User: How does a helical minibinder grip a patch that is largely hydrocarbon but bordered by charges and exposed backbone? That is the problem at this site on an SseB family protein from Nocardioides.

Target sequence, possibly a single domain: MIRDNAVLRSEIQLVHAGVADGESLVESLRRSELLVPSAADGAPLTTELDGVLWVLAFTSEQALAVYADARGAVTRSTYFLTLPGSLLQDVALPALGRPGGIAVDLGSAFPMLFPAAEPVVEAVA

Starting binder: LSAASLRKKKLARDIAKAVRNFKKDVEDNDLDEEEYEKKFKKLKKQVRKILKETNYEEEHEYDDDTIEQLIIFLINKL

Predicted starting complex, target first:
């Protein structure tokens, strides 16, 4: 069944308009089937900023194509993985053992960064 | 503080360990394509079992392609 990434795009637009509901935003991310650009061997595209490893993710093939075009990759096959935001947040990023996040729809009119949940400091437990 | 947070950390660690063991097995052996595919299929079953056993709080039945995509991500990043 095709997940409705349009809901996530709408929630992100509400953030840019200053009227977002944070819980609705996060839930829409978790339910979305995100496109994670990769090399041909499946290595996902990431970038590091301020010690955070950002996994690039896109809400549609069109959003991915816009990003790829801006980077000069228009004439090549675009490879990607498809993963629900929930598995990215709960499994893929935490498994890397370092601060991480998801950068959604970079290069579009409505980009959004979703930092990973902060590591639970041991003193809290 | 959250029991759900602790379960998610254990989930990620257990899956990462399964993937690391698979990678080492592949590294240590000269697997042909058939042997590789058999071991990859076993890894998919192992990851699915881990997701079920930890009560990943949602009664999710991820399809096989989703499990595969997660494993490919981890093979390349771990």
């Amino acid at each position: 069944m095709i997940r409705d990434n349009a809901v996530l795009r709408s929630e992100i637009q509400l953030v840019h308009a200053g009227v977002a509901d944070g819980e609705s935003l996060v839930e829409s991310l978790r339910r979305s089937e995100l496109l994670v650009p990769s090399a041909a061997d499946g290595a996902p595209l990431t970038t590091e900023l301020d010690g955070v490893l950002w996994v690039l993710a896109f809400t549609s093939e069109q959003a991915l194509a816009v990003y790829a075009d801006a980077r000069g990759a228009v004439t090549r096959s675009t490879y990607f993985l498809t993963l629900p935001g929930s598995l990215l947040q709960d499994v893929a990023l935490p498994a890397l053992g370092r601060p991480g996040g998801i950068a959604v729809d970079l290069g579009s009119a409505f980009p959004m960064l979703f930092p990973a949940a902060e590591p639970v400091v041991e003193a809290v437990a | 503080l959250s029991a759900a947070s602790l379960r998610k950390k254990k989930l990620a660690r257990d899956i990462a360990k399964a993937v690391r063991n698979f990678k080492k097995d592949v590294e240590d052996n000269d697997l042909d394509e058939e042997e590789y595919e058999k071991k990859f299929k076993k890894l998919k079953k192992q990851v699915r079992k881990i997701l079920k056993e930890t009560n990943y709080e949602e009664e999710h039945e991820y399809d096989d392609d989703t499990i595969e995509q997660l494993i490919i991500f981890l093979i390349n990043k771990l």

Advisor: The binder lays its first helix against the target's Asp90, Val91 and Ala95, and its third across the target's Pro44, Leu81 and Leu83. All structures here are computed, so every binding effect is a prediction rather than a measurement.

User: Take K9R, T66V and L70F. In the binder's third helix, Thr66 touches the target's Pro84, and Leu70 its Leu87, Val91 and Ala92. Lys9 has no steady partner. Does this variant outperform the starting baseline?

Advisor: No, it is predicted to underperform. Arg9 stays unengaged and Val66 keeps its contact, but Phe70 loses the target's Ala92. A rigid ring may fit less well than leucine.

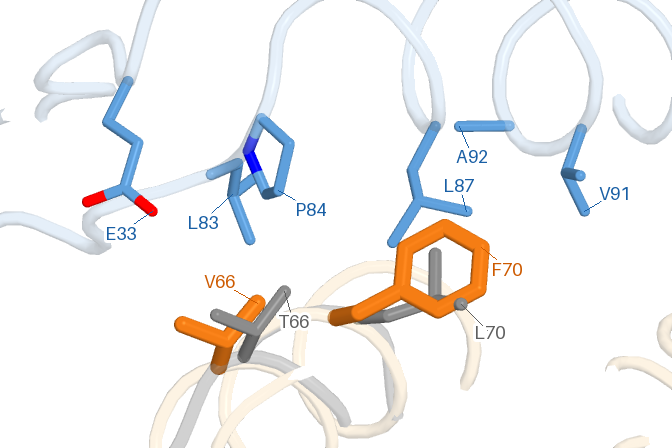
L70F and T66V near the target's Pro84, Leu87 and Val91, with old side chains gray, new ones orange and target residues blue. Here and below, any dashes link polar atoms that lie close in one sampled model; the discussion ignores those that don't recur across predictions.

User: With E58Y, at an unengaged loop position, and L70K, at that same leucine, is binding tightened or loosened?

Advisor: Greatly loosened, by the look of the prediction, and no reliable arrangement emerges. Burying a charge among nonpolar side chains is a plausible cause.

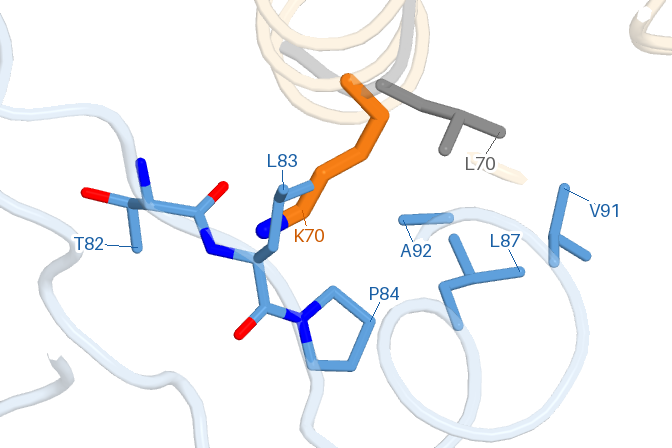
L70K overlaid on the earlier pose, near the target's Leu87, Val91 and Ala92.

User: K8P removes a first-helix lysine that pairs with the target's Asp90 but lies near its Arg30. I72V shortens a third-helix side chain touching the target's Gly42 and Leu81. The binding consequence?

Advisor: None, as modelled. Pro8 only grazes that aspartate, while Val72 keeps both contacts. Losing an attraction and a repulsion together may even out.

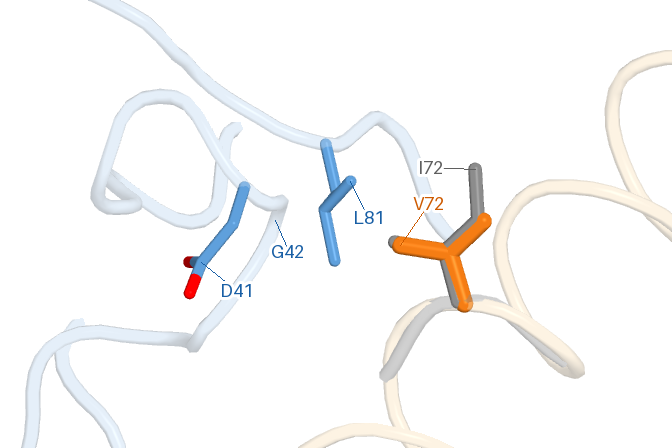
I72V beside the target's Asp41, Gly42 and Leu81.

User: I15M and A16E change first-helix residues resting on the target's Val91 and Ala95, respectively. Does this variant beat the baseline?

Advisor: No, they are predicted to perform alike. Met15 reaches both target residues, while Glu16 hardly meets the alanine. This edge seems tolerant.

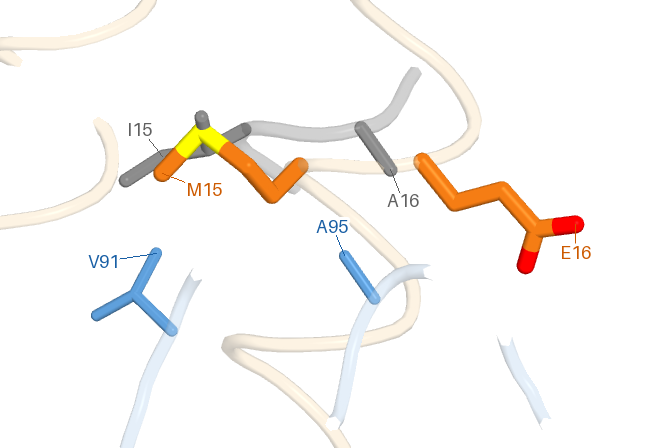
I15M and A16E with the target's Val91 and Ala95.

User: Consider L11A, F73M and N76D. Binder Leu11 touches the target's Val91. In the third helix, Phe73 nestles among the target's Pro44, Val55, Leu81, Leu83, Leu88 and Ala92, and Asn76 hydrogen-bonds to its Asp41 backbone. Tighter or looser?

Advisor: Looser, the prediction suggests. Ala11 loses contact, Asp76 loses the hydrogen bond, and Met73 gains the target's Leu45 but gives up Pro44 and Val55. Each could contribute.

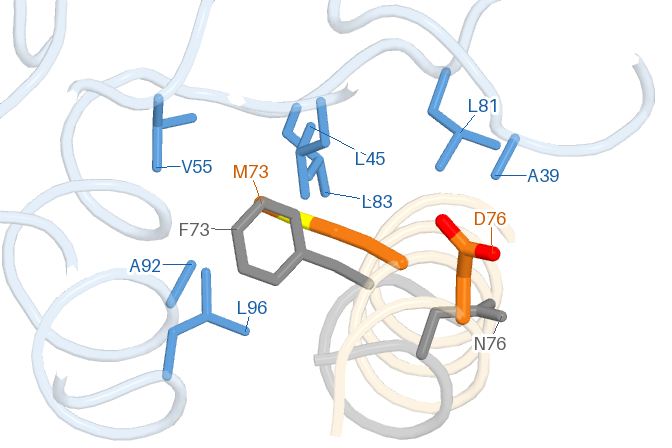
F73M and N76D with the target's Ala39, Leu45, Val55, Leu81 and Leu83.

User: A16K replaces the alanine on the target's Ala95. Q69D replaces a third-helix glutamine lying along the target's Leu81 to Leu83, hydrogen-bonded to the Thr82 backbone. A verdict on the effect?

Advisor: Improvement, as predicted, so this becomes the baseline. Lys16 adds a hydrogen bond to the target's Ala95 backbone, and Asp69 keeps the strand bond with a shorter side chain. Lysine can donate to a carbonyl and aspartate can accept from an amide, so either may help.

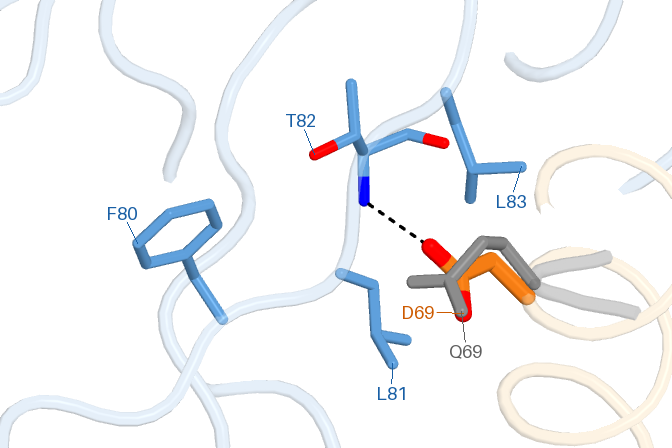
Q69D beside the target's Leu81, Thr82 and Leu83.

User: K8N, D69F and I72R replace the salt-bridging lysine, the new aspartate and the isoleucine on the target's Gly42 and Leu81. Does this outperform the new baseline?

Advisor: No, predicted binding is far weaker. Asn8 hydrogen-bonds to the target's Asp90, but Arg72 finds no partner. Phe69 reaches the target's Val36 and Pro44 while forfeiting the strand bond, and its bulk may displace the helix.

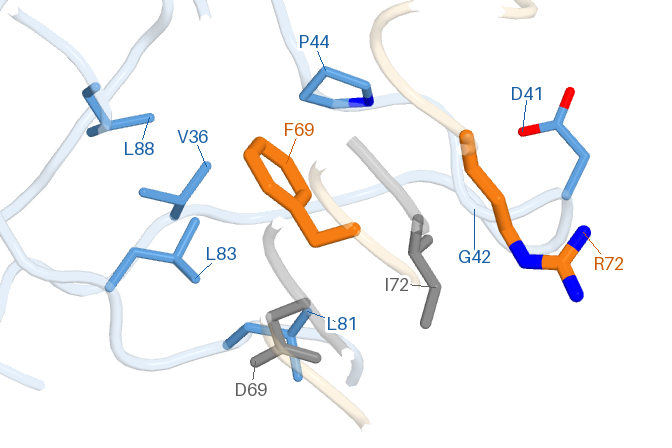
D69F and I72R with the target's Val36, Pro44, Leu81 and Leu83.

User: F73Y, N76Y and L78R alter the pocket phenylalanine, an asparagine on the target's Gly42 and Ala43, and the terminal leucine on its Leu96. Is binding tightened or loosened?

Advisor: Seemingly neither, in the model. Tyr73 packs less widely but hydrogen-bonds to the target's Ala92 backbone, perhaps compensating. Tyr76 keeps the target's Gly42, and Arg78 disengages.

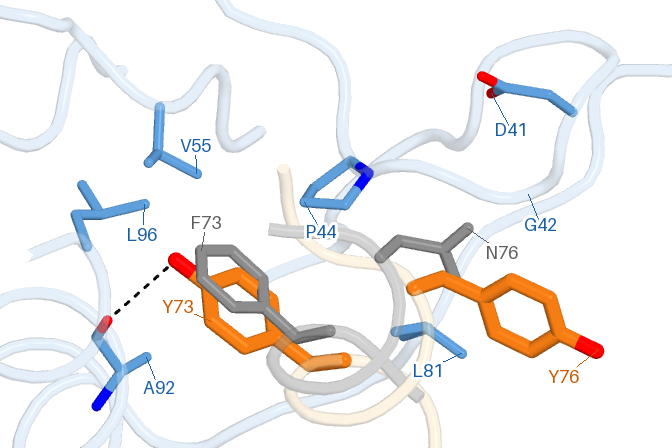
F73Y and N76Y with the target's Gly42, Pro44 and Ala92.

User: I72Y enlarges the residue on the target's Gly42 and Leu81, and F73T shrinks the one in the pocket. In a word?

Advisor: Decline, and a large one is predicted. Tyr72 keeps only the target's Leu81, and Thr73 only its Pro44. Threonine probably leaves the pocket underfilled.

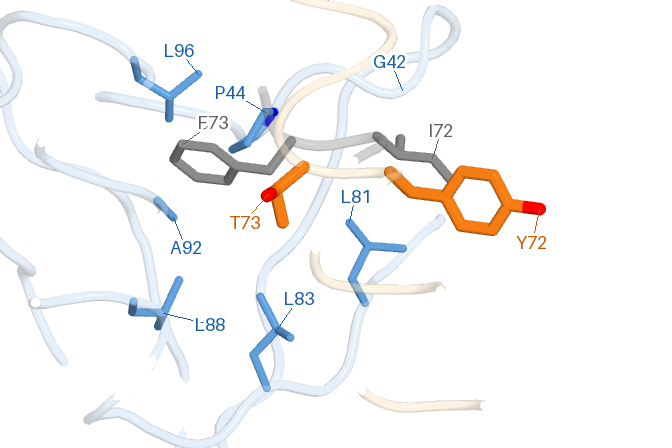
F73T and I72Y with the target's Pro44, Leu81 and Leu83.

User: L11W replaces the first-helix leucine on the target's Val91, and Y62S a loop tyrosine covering its Pro84 and Leu87. Do they beat the baseline?

Advisor: No, the variant is predicted to fall far short. Trp11 touches the target's Asp90 and Val91, but Ser62 touches nothing steadily. Lost ring packing, crowding by tryptophan, or both could be responsible.

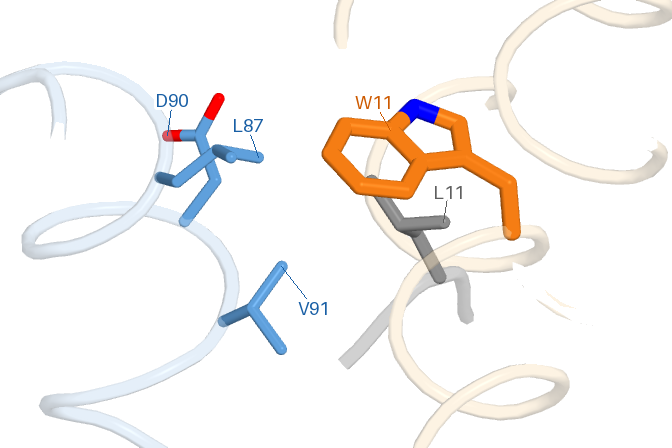
L11W with the target's Leu87, Asp90 and Val91.

User: Binder Tyr56, in a loop, lies against the target's Leu87 and hydrogen-bonds to its Asp90 and Ser86 backbone. Binder Leu78 touches the target's Leu96. With Y56S and L78F, is binding tighter or looser?

Advisor: Looser, going by the prediction. Ser56 loses all those contacts, presumably lacking the reach, and Phe78 just brushes the target's Ala95.

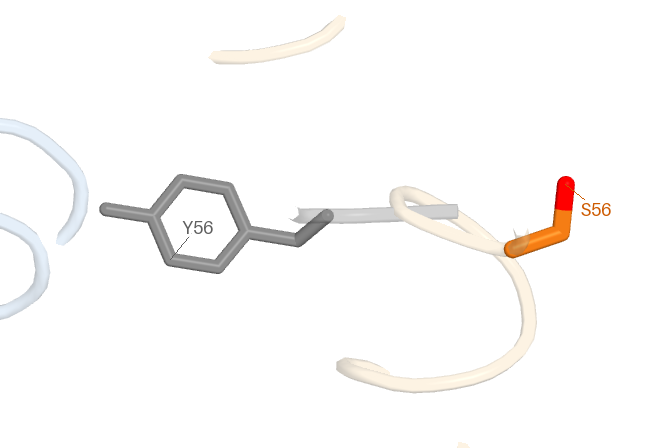
Y56S, with the old binder overlaid on the new pose and no target residue near enough to draw.

User: E57P replaces a loop glutamate paired with the target's Arg30, and L74Q a third-helix leucine skimming its Ala92 and Ala95. Your verdict?

Advisor: Decline, as computed. Gln74 settles on the target's Ala95, but Pro57 loses its salt bridge, and binder Lys8 loses its own. Proline may reshape the loop.

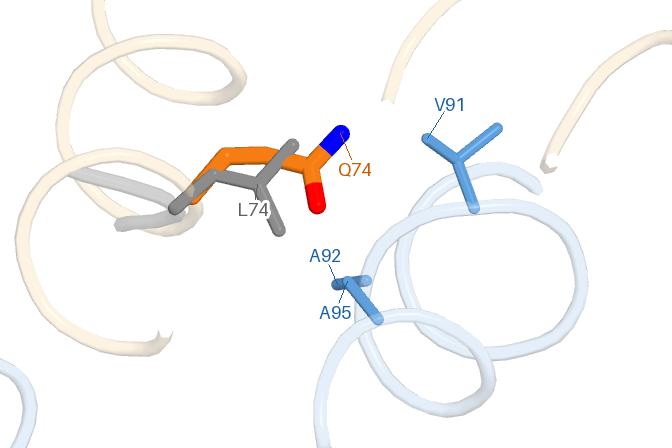
L74Q near the target's Val91, Ala92 and Ala95.

User: D69L and L70M change the strand-bonded aspartate and the leucine on the target's Val91 and Ala92. Does this variant come out ahead?

Advisor: No, it is modelled far behind. Met70 touches the target's Leu87 and Val91, but Leu69 cannot hydrogen-bond through its side chain and scarcely meets the strand. Binder Ile72 also lets go, suggesting a poorly seated helix.

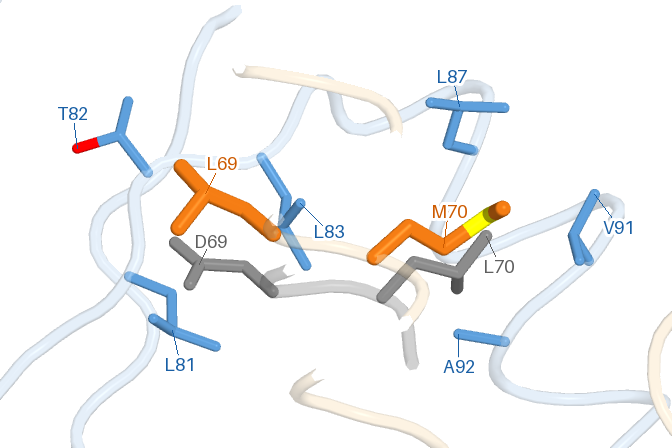
L70M and D69L with the target's Thr82, Leu83, Leu87 and Val91.

User: Take L1S, K8A and L51F. Binder Leu1 is unengaged, Lys8 sits between the target's Arg30 and Asp90, and second-helix Leu51 grazes the target's Leu87. Is binding tightened or loosened?

Advisor: Tightened, by the look of the model, and all three enter the baseline. Ser1 stays free, Ala8 touches the target's Asp90, and Phe51 packs against its Leu87. Added nonpolar contact may help. So may relief of charge repulsion, although the K8P variant also removed the lysine without gain.

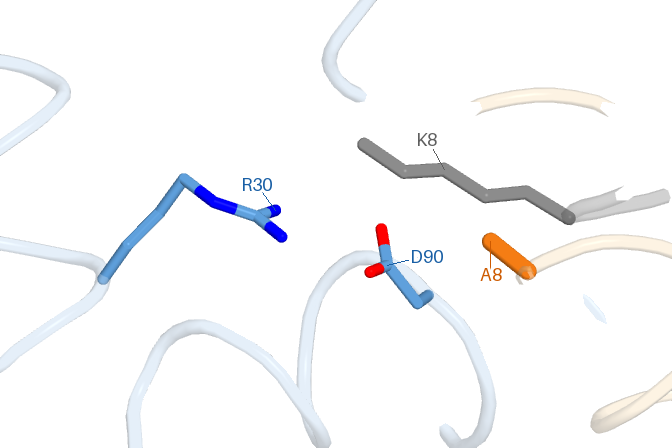
K8A with the target's Arg30 and Asp90.

User: K9A and I71L change residues without steady target contacts, and D69N neutralizes the strand-bonded aspartate. One word?

Advisor: Decline, the model predicts. Ala9 and Leu71 remain unengaged, and Asn69 keeps the same contacts, so these offer little explanation. Aspartate may be the stronger hydrogen-bond acceptor.

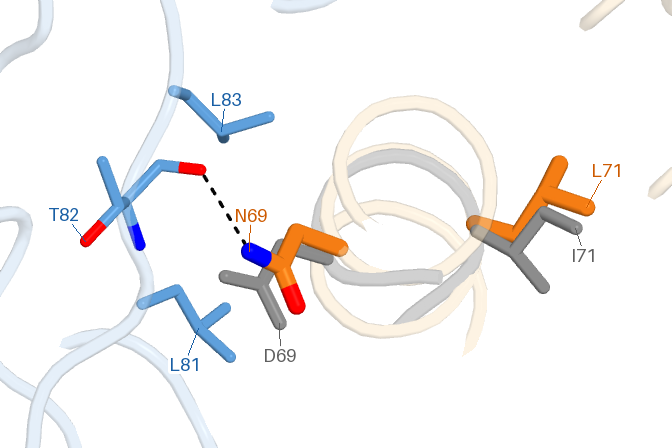
D69N and I71L with the target's Leu81, Thr82 and Leu83.

User: A12V and L70D replace two residues on the target's Val91, and Y62V the tyrosine on its Pro84 and Leu87. Does this outperform the baseline?

Advisor: No, it is predicted to do far worse, with no dependable placement on the target. A buried carboxylate is a likely liability, as is the missing ring.

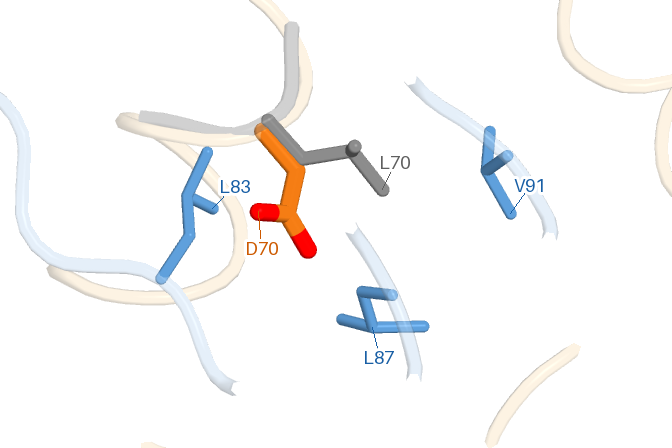
L70D overlaid on the earlier pose, near the target's Leu83, Leu87 and Val91.

User: With S5E, at an unengaged first-helix position, and T66E, on the target's Pro84, does binding tighten or loosen?

Advisor: It appears to loosen in the prediction. Glu5 stays free. Glu66 keeps the proline contact but approaches the target's Glu33, probably causing repulsion.

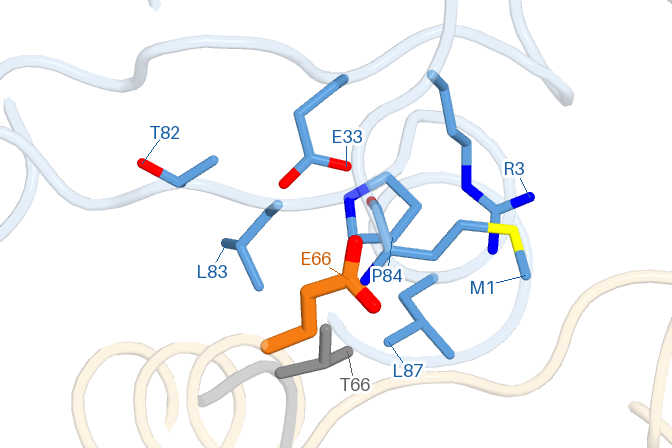
T66E near the target's Glu33 and Pro84.

User: Y56H, D69P and K77E replace the hydrogen-bonding loop tyrosine, the strand-bonded aspartate and a third-helix lysine touching the target's Pro44 and Leu96. In one word?

Advisor: Decline, as modelled. Glu77 keeps its contacts. His56 holds the target's Asp90 but loses Ser86 and Leu87, while Pro69 loses the strand bond and may distort the helix.

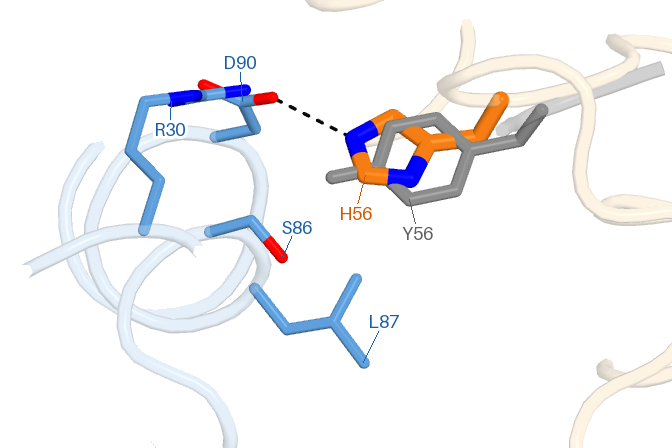
Y56H with the target's Ser86, Leu87 and Asp90.

User: L11M and A12N change neighbors on the target's Val91, and E57T a glutamate now hydrogen-bonded to its Ser86. Does this variant beat the baseline?

Advisor: No, predicted binding is similar. Met11 makes only glancing contact and Thr57 none, but Asn12 hydrogen-bonds to the target's Asp90 backbone and touches its Pro94, perhaps offsetting those losses.

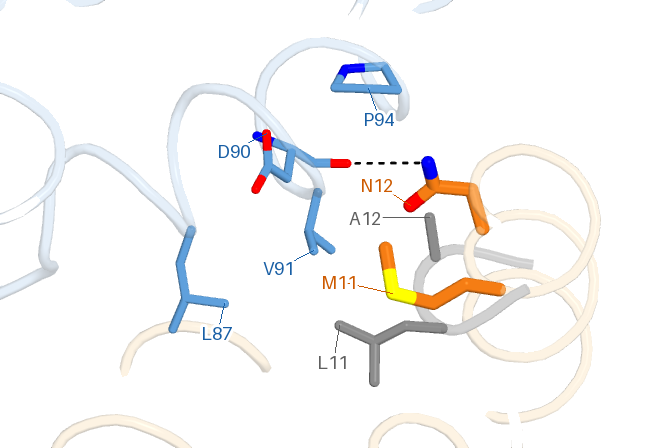
A12N and L11M with the target's Asp90, Val91 and Pro94.

User: Which design is best overall, and what does this target want?

Advisor: The best carries L1S, K8A, A16K, L51F and Q69D. Its modelled interface is confident, and it is predicted to bind far better than the start.

Its sequence: SSAASLRAKKLARDIKKAVRNFKKDVEDNDLDEEEYEKKFKKLKKQVRKIFKETNYEEEHEYDDDTIEDLIIFLINKL

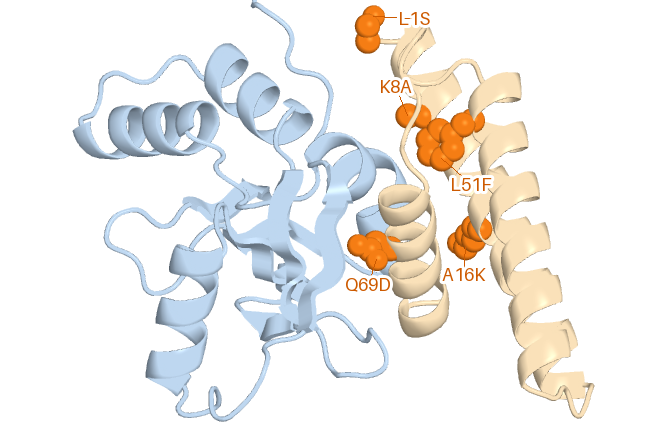
The final complex, target pale blue and binder pale orange, with substituted side chains as orange spheres.

Substitutions came in groups, so individual preferences are inferences. On the binder's third helix, the predictions favor an aromatic ring at 73 in the pocket by the target's Pro44, Leu81 and Leu83, leucine at 70 against its Val91, and aspartate at 69 bonding to its Thr82 backbone.

In the binder's loop, they favor tyrosines at 56 and 62, covering the target's Pro84, Leu87 and Asp90, with phenylalanine at 51 alongside. The first helix suits a medium nonpolar side chain at 11 and accommodates alanine at 8 and lysine at 16.

They disfavor charge at binder position 70, an acid at 66 near the target's Glu33, nonpolar replacements at 69, and small side chains at 56, 62 or 73.